A phenylalanine on a strand of the target, ribonuclease P protein component from Proteinivorax, marked the site studied here. It lay beside a helix of aromatic and basic residues, and the binder was an antibody Fv.

Target sequence: MANFLPLKKDSEFRHIYKVGFSKATKHLVVYCIKNDDNNRLPRIGFVASKKIGNAVVRNRYRRLMKEALKTVNEFSGYDLIVLARPRIVKADFKTICKDVNFLLKRQNIFR

Starting design: VH: EVKLQESGPSLVKPSQTLSLTCSVTGDSNKNSAWSWIRQFPGNRLEYMGFVSSKGGPDYNPSLKSRISITRDTSKNQYYLDLNSVTTEDTAVYYCANYGLAYWGQGTTVTVSS VL: DIELTQSPATLSVTPGNSVSISCRASQSIPAIFGIRRFFWYQQKSHESPRLLIKYLTELESGIPSRFSGSGSGTDFTLSINSVETEDLAVYFCQQREFNIYTFGGGTKLEIK

The predicted pose of the binder on its target:
């Protein structure tokens, strides 16, 4: 199961969002950047814009994406943003887990 | 200085596969990604997809299963294959970097009997 | 998908005057971390597109300061202050939100 730390600084979010490679499903997008430090835990931010819903809805889907990311294999050397798309409100937790794992595999993060 | 050059046939018959090559020079970044974009008669631009040096490709959904973008990193070349072409695929085809800041000169492909 | 509609289709200007080119999005383009993934390109005759403005307001390296971008929500503007004859081109807007890339239809700037 993957261990990770939160992204903290606005500058880190902005950097990954601008220059990170991204891939999407209909429910979410993963932006990734190589951090070149395989000795530290990945730093990951979970994002839901106002297009997702009110604060309660946004918090729910941020938590679901976070819990889904914990279910993937361990990895290092990358920092991520996981961004909800509006259609995520139509997805259950199992679907969010499949999407997260699929996108990380497509970005070649595990190997 | 990064340079991109498209190459391939200028004429393709309907129902055939359009195959183009993007040759990249001057790039030392092992984590680069390269895009294909086309421009139709009348100026409309369409993003087709990209492939990175390490990851798999990502495609514009409008092209569905007709498109394939592949690579040969030893030659620093990136390939576009578009299957089952029609006259509506007539366009200028560009390769560009992921951020779309560096573009090739483009190559004109006409689909005609 | 977010569609982008540019207006006007053609714009004529005397050198030295200022112009604005409009791009309207079919859906709001959010600012995430203060960033809108919205871009402007210039294309001169027989050339490939050239990136002018990235992330709504940031000039690409080498682009003259007479170019600027602005806007929010669904309404975005490219402004050219004191147009020069070399600015004869077609201008395109682009958005990249949710890793879906769409371009506007273009605005042709003509010099009188």
């Amino acid at each position: 199961m993957a261990n990770f730390l939160p992204l903290k600084k606005d500058s880190e979010f902005r950097h990954i969002y601008k220059v990170g490679f991204s891939k999407a499903t209909k429910h979410l997008v993963v932006y990734c950047i190589k951090n070149d430090d395989n000795n530290r835990l990945p730093r990951i931010g979970f994002v839901a814009s106002k297009k997702i819903g009110n604060a309660v809805v946004r918090n729910r889907y941020r938590r679901l994406m976070k819990e889904a990311l914990k279910t993937v294999n361990e990895f290092s050397g990358y920092d991520l943003i996981v961004l909800a798309r509006p259609r995520i409100v139509k997805a259950d937790f199992k679907t969010i887990c499949k999407d997260v794992n699929f996108l990380l595999k497509r970005q070649n993060i595990f190997r | 200085e990064v340079k991109l050059q498209e190459s391939g046939p200028s004429l393709v018959k309907p129902s055939q596969t359009l195959s183009l090559t993007c040759s990249v020079t001057g790039d030392s970044n092992k984590n680069s990604a390269w895009s294909w974009i086309r421009q139709f008669p009348g100026n409309r631009l369409e993003y087709m997809g990209f492939v990175s040096s390490k990851g798999g490709p990502d495609y514009n959904p409008s092209l569905k299963s007709r498109i394939s973008i592949t690579r040969d990193t030893s030659k620093n070349q990136y390939y576009l294959d578009l299957n089952s072409v029609t006259t509506e695929d007539t366009a200028v085809y560009y390769c560009a970097n992921y951020g779309l800041a560096y573009w090739g000169q483009g190559t004109t492909v006409t689909v005609s009997s | 998908d977010i569609e982008l509609t540019q207006s006007p289709a053609t714009l004529s200007v005397t050198p030295g005057n200022s112009v604005s080119i409009s791009c309207r999005a079919s859906q709001s383009i959010p600012a995430i971390f203060g960033i809108r993934r919205f871009f402007w390109y210039q294309q001169k005759s027989h050339e490939s597109p050239r990136l002018l403005i990235k992330y709504l307001t940031e000039l690409e390296s080498g682009i003259p300061s007479r170019f600027s971008g602005s806007g929010s929500g669904t309404d975005f503007t490219l402004s050219i202050n004191s147009v020069e004859t070399e600015d004869l081109a077609v201008y395109f807007c682009q958005q990249r939100e949710f890793n879906i890339y769409t371009f506007g239809g273009g605005t042709k700037l003509e010099i009188k």

Structures and binding effects were all computed, and none was measured. Residues were numbered sequentially along each chain, and those without a VH or VL label belong to the target. Each variant was built on the reference, the best design so far, and compared with it.

In the starting model, VH Tyr98 lay against Phe21, while VL Ile32, Phe33 and Ile35 in CDR-L1 gathered around the helical Tyr17. VL Tyr55 and Glu58 held Lys18, and VL Phe98 rested on Val29 and Arg85.

Against the starting design, VH Gly55→Asp + VL Ser28→Asn + VL Ile32→Tyr + VL Phe33→Tyr was predicted to give a poorer binder. VL Tyr32 added Leu83, but VL Tyr33 traded Val47 and Ile81 for Asp10. Its hydroxyl may have suited that nonpolar patch badly. The other mutations made only glancing contact.

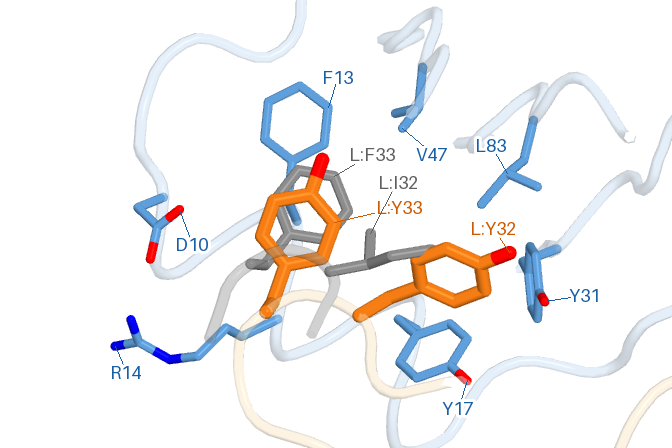
VL Phe33→Tyr and VL Ile32→Tyr near Asp10, Tyr17, Val47 and Leu83, with old side chains gray, new ones orange and target residues blue. Only one of the repeated predictions is pictured each time, with dashes for its possible hydrogen bonds; the text goes by what most predictions agree on, which may be fewer bonds.

VH Ser53→Asp + VH Asp58→Ser + VH Tyr98→His + VH Gly99→Leu was expected to raise affinity. VH Asp53 in CDR-H2 gained a salt bridge to Lys34 and a hydrogen bond to Tyr78. In CDR-H3, VH Leu99 gave Val19 a nonpolar partner, and VH His98 stayed on Phe21 while its hydrogen bond moved from the Ser22 backbone to that of Val19. The credit could not be divided, and all four were carried into the new reference.

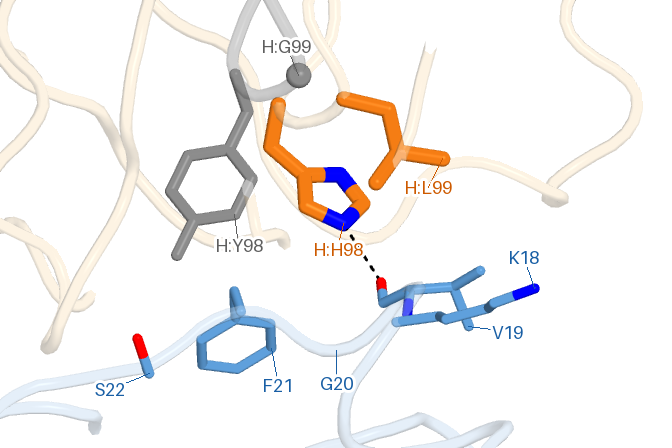
VH Tyr98→His and VH Gly99→Leu beside Val19, Phe21 and Ser22.

For VH Gly56→Ser + VH His98→Tyr, predicted binding moved downward. The restored tyrosine still touched Phe21 but bonded to the Gly20 backbone instead of Val19, and VH Phe50 lost Phe21. The smaller histidine perhaps fitted better here. VH Ser56 only brushed the target.

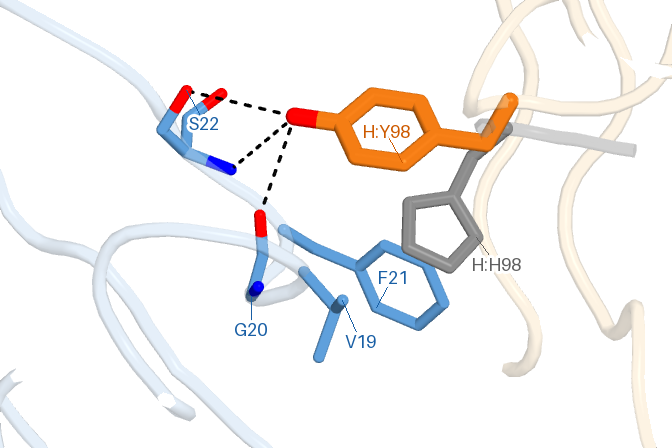
VH His98→Tyr beside Val19, Gly20 and Phe21.

Modelled affinity following VH Ser32→Lys + VH Ser58→Thr + VH Leu99→Trp + VL Arg37→Lys turned out lower. VH Trp99 reached Phe21 and VH Thr58 bonded to Lys23, but VH Lys32 left Phe21 and VH Asp53 lost its bonds to Lys34 and Tyr78. VL Lys37 held Tyr17 as arginine had, so the cost probably lay in VH.

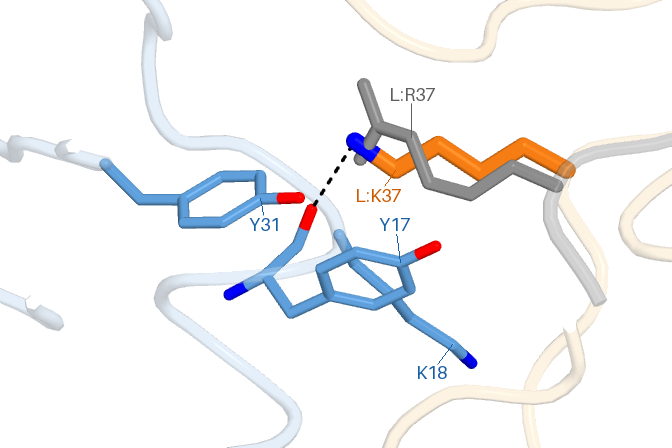
VL Arg37→Lys near Tyr17 and Lys18.

Predicted binding after VH Asp53→Ile + VH Gly56→Ala + VH Tyr59→Asp + VL Glu58→Trp was greatly reduced. The salt bridges to Lys34 and Lys18 both vanished, and the binder shifted on the target. VL Trp58 lay along Lys18 but could not balance its charge, and VH Ile53 found no stable partner.

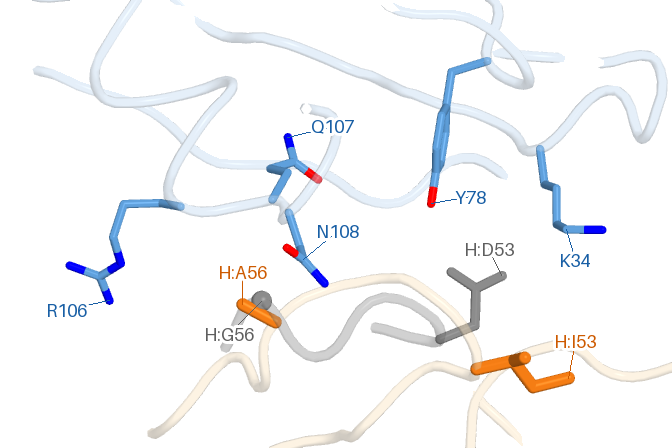
VH Asp53→Ile and VH Gly56→Ala near Lys34, Tyr78 and Asn108.

The computed verdict on VH Ser58→Met + VL Gly34→Pro + VL Tyr55→Glu + VL Phe98→Tyr was a large loss in affinity. VL Glu55 in CDR-L2 lacked the tyrosine's hydrogen bond to the Lys18 backbone and formed no salt bridge in return. VL Tyr98 added Ala24 and Ser22, but the pose moved and CDR-H2 contacts fell away. VL Pro34 touched nothing and may have distorted CDR-L1.

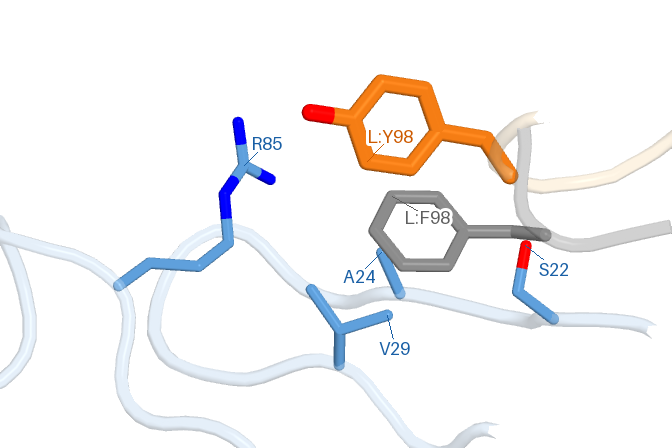
VL Phe98→Tyr near Ser22, Ala24, Val29 and Arg85, with the old binder laid onto the new pose.

Against the reference, VH Lys54→Ser + VL Arg37→Lys was predicted to leave binding about unchanged, and it was not kept. VL Lys37 again held Tyr17. VH Ser54 gave up packing on Tyr78 and Asn108, and VH Asp53 lost its bonds to Lys34 and Tyr78. The contacts did not explain why this cost so little.

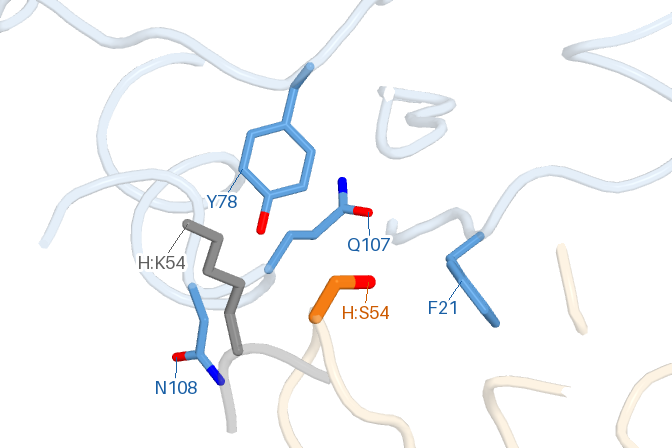
VH Lys54→Ser near Tyr78, Gln107 and Asn108.

VH Tyr59→Phe + VL Phe33→Gly + VL Phe98→Gly was expected to lower affinity sharply. VH Phe59 stayed off the target. The glycines removed the rings covering Phe13, Val47 and Ile81 on one side and Val29 and Arg85 on the other, and the binder shifted. New hydrogen bonds to the Gly20 backbone apparently could not replace that buried surface.

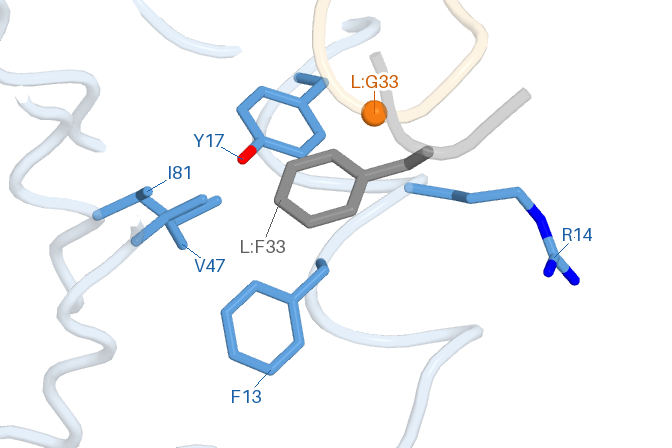
VL Phe33→Gly near Phe13, Tyr17, Val47 and Ile81.

With VH Ser52→Thr + VH Asp53→Ser + VH Ser58→Ile + VH Leu99→Phe, predicted binding fell steeply. VH Thr52 and Phe99 kept their partners, and VH Ile58 gained Lys23 and Ile109. However, VH Ser53 lost Lys34 and Tyr78, while VH Lys54 left Asn108 and approached Lys34. Repulsion between the lysines, with no aspartate to offset it, plausibly contributed.

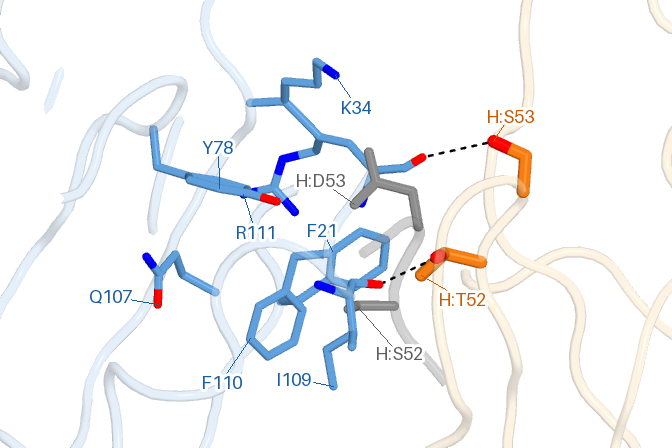
VH Ser52→Thr and VH Asp53→Ser near Phe21, Lys34 and Tyr78.

Computed affinity following VH Gly56→Ser + VL Pro30→Ser turned out higher. VH Ser56 and the VH Pro57 backbone bonded to Lys23. VL Ser30 only grazed Lys51, but that lysine gained a salt bridge from VL Glu97 and a hydrogen bond from the VL Ser28 backbone. Removing proline may have let CDR-L1 settle. VH Ser56 had earlier appeared in a poorer variant, so any benefit seemed to depend on context. This pair became the reference.

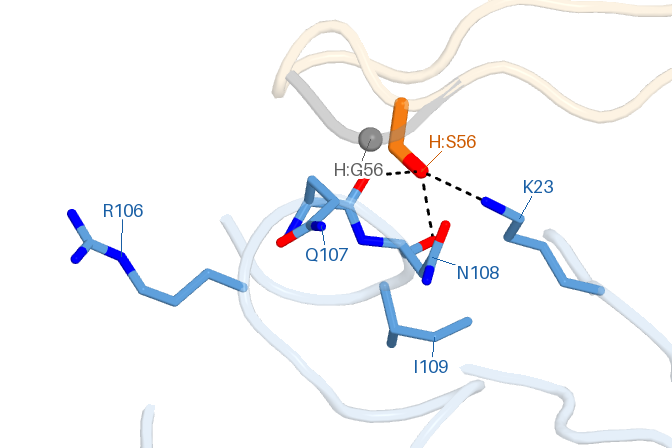
VH Gly56→Ser near Lys23, Arg106 and Asn108.

Predicted binding after VL Ser30→Glu + VL Leu56→Ala was essentially unchanged, and the reference stood. VL Glu30 bonded to Ser49 and the backbones of Lys50 and Lys51, while VL position 56 stayed clear of the target. The new bonds may only have repaid the cost of stripping water from a carboxylate.

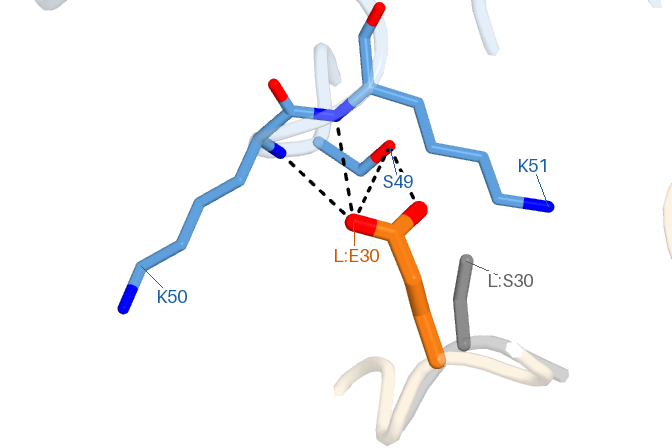
VL Ser30→Glu beside Ser49, Lys50 and Lys51.

The model's reading of VL Phe33→Tyr + VL Gly34→Val was a loss in affinity. Tyrosine again reached Asp10, this time giving up Tyr17, Ile81 and a backbone hydrogen bond to Arg14. VL Ile32 also lost Leu83. The hydroxyl was again suspect, though valine could have strained the loop.

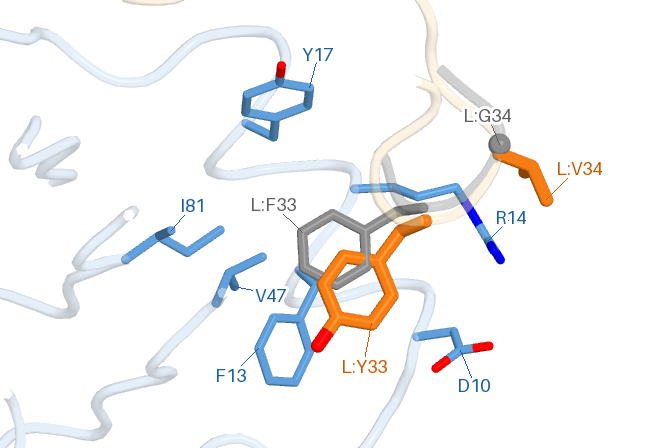
VL Phe33→Tyr and VL Gly34→Val near Asp10, Arg14, Tyr17 and Ile81.

Against the reference, VH Ser52→Ala + VH Asp53→Val + VH Ser56→Gly + VL Phe33→Asn was predicted to give a weaker binder. VL Asn33 bonded to Asp10 and touched Phe13 but abandoned Tyr17, Val47 and Ile81, as might be expected of a small polar residue. VH Val53 lost the Lys34 salt bridge, while VH Gly56 still bonded to Lys23 through its backbone.

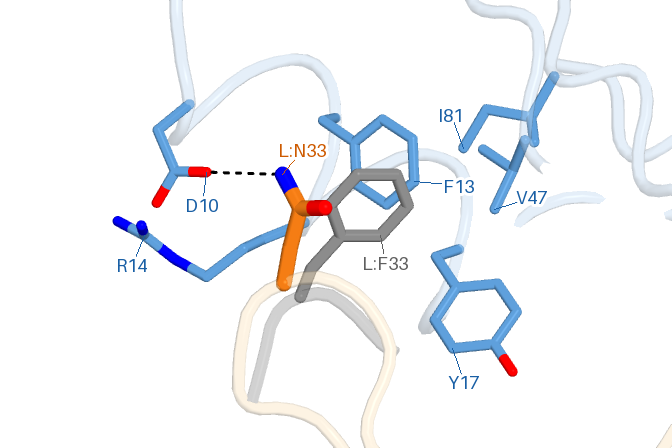
VL Phe33→Asn near Asp10, Phe13, Val47 and Ile81.

VH Lys54→Tyr + VL Phe33→Ile was expected to leave affinity intact, and it was not adopted. VL Ile33 missed Ile81 but covered Phe13, Arg14, Tyr17 and Val47, suggesting that nonpolar bulk mattered more than aromaticity. VH Tyr54 replaced a like-charge approach to Lys34 with packing on Lys34 and Phe21, which could have masked a loss in VL.

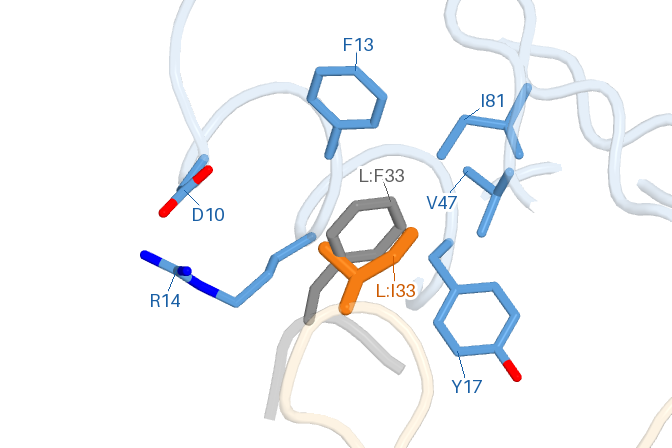
VL Phe33→Ile near Phe13, Tyr17, Val47 and Ile81.

For VH Ala33→Gly + VL Arg37→Lys + VL Ile100→Val, predicted binding moved upward, and all three entered the reference. VH Gly33 skimmed Phe21, VL Val100 skimmed Arg85 as isoleucine had, and VL Lys37 preserved the Tyr17 contacts. These small differences did not explain the gain, and the lysine had already accompanied poorer and neutral results.

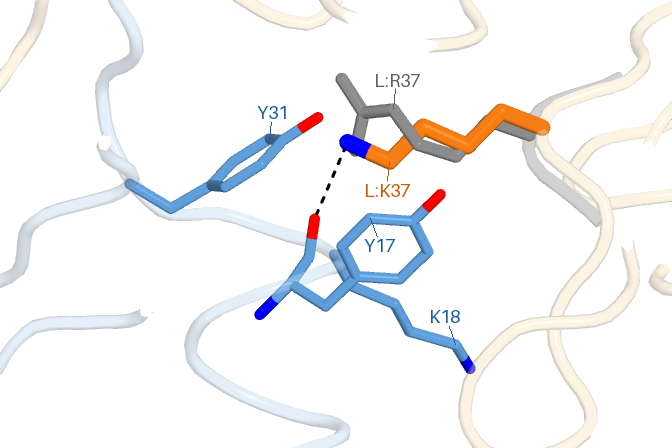
VL Arg37→Lys beside Tyr17, Lys18 and Tyr31.

Modelled affinity following VH Phe50→Ser + VL Tyr55→Phe + VL Glu97→Arg turned out lower. VH Ser50 still touched Phe21, but VL Phe55, lacking a hydroxyl, lost the bond to the Lys18 backbone. VL Arg97 in CDR-L3 exchanged the Lys51 salt bridge for a like-charge approach to Arg85. Either VL mutation could account for the decline.

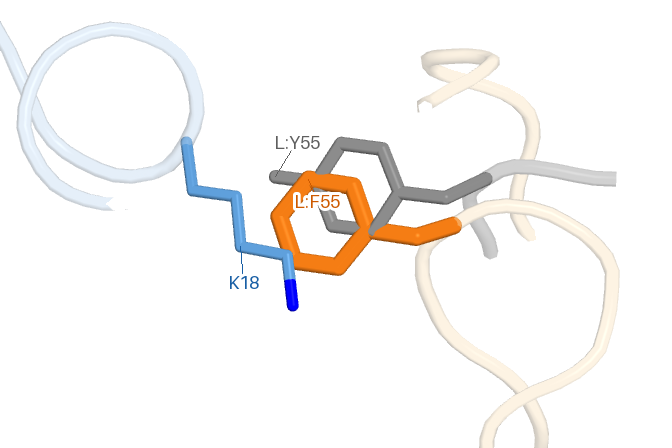
VL Tyr55→Phe beside Lys18.

The best design was therefore the reference completed by VH Ala33→Gly + VL Arg37→Lys + VL Ile100→Val. It also retained VH Asp53, Ser56, Ser58, His98 and Leu99 and VL Ser30. It was predicted to bind far better than the start, with a confidently modelled interface.

Final design: VH: EVKLQESGPSLVKPSQTLSLTCSVTGDSNKNSGWSWIRQFPGNRLEYMGFVSDKGSPSYNPSLKSRISITRDTSKNQYYLDLNSVTTEDTAVYYCANHLLAYWGQGTTVTVSS VL: DIELTQSPATLSVTPGNSVSISCRASQSISAIFGIRKFFWYQQKSHESPRLLIKYLTELESGIPSRFSGSGSGTDFTLSINSVETEDLAVYFCQQREFNVYTFGGGTKLEIK

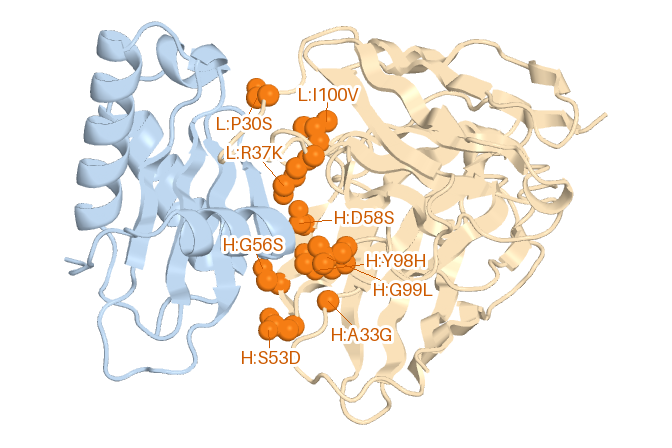
The whole final complex, with the target pale blue, the binder pale orange and side chains that differ from the start as orange spheres.

Although mutations were always tested in groups, the predictions favored nonpolar cover for this target's hydrophobic patches. VL position 33 suited phenylalanine, or possibly isoleucine, against Phe13, Tyr17 and Val47, flanked by VL Ile32 and Ile35. VL Phe98 covered Val29, Leu83 and Arg85, VH Phe50 and His98 met Phe21, and VH Leu99 met Val19.

Around those patches, the predictions favored acids facing lysines: VL Glu58 at Lys18, VL Glu97 at Lys51 and VH Asp53 at Lys34, although that last bridge could be lost without apparent cost. They also favored hydrogen-bond donors for the target's backbone, with tyrosine at VL 55 and lysine or arginine at VL 37. The changes to avoid, by the same predictions, were glycine or polar side chains at VL 33, glycine at VL 98, loss of the VL Tyr55 hydroxyl, replacement of those acids, and unpaired positive charge near Lys34 or Arg85.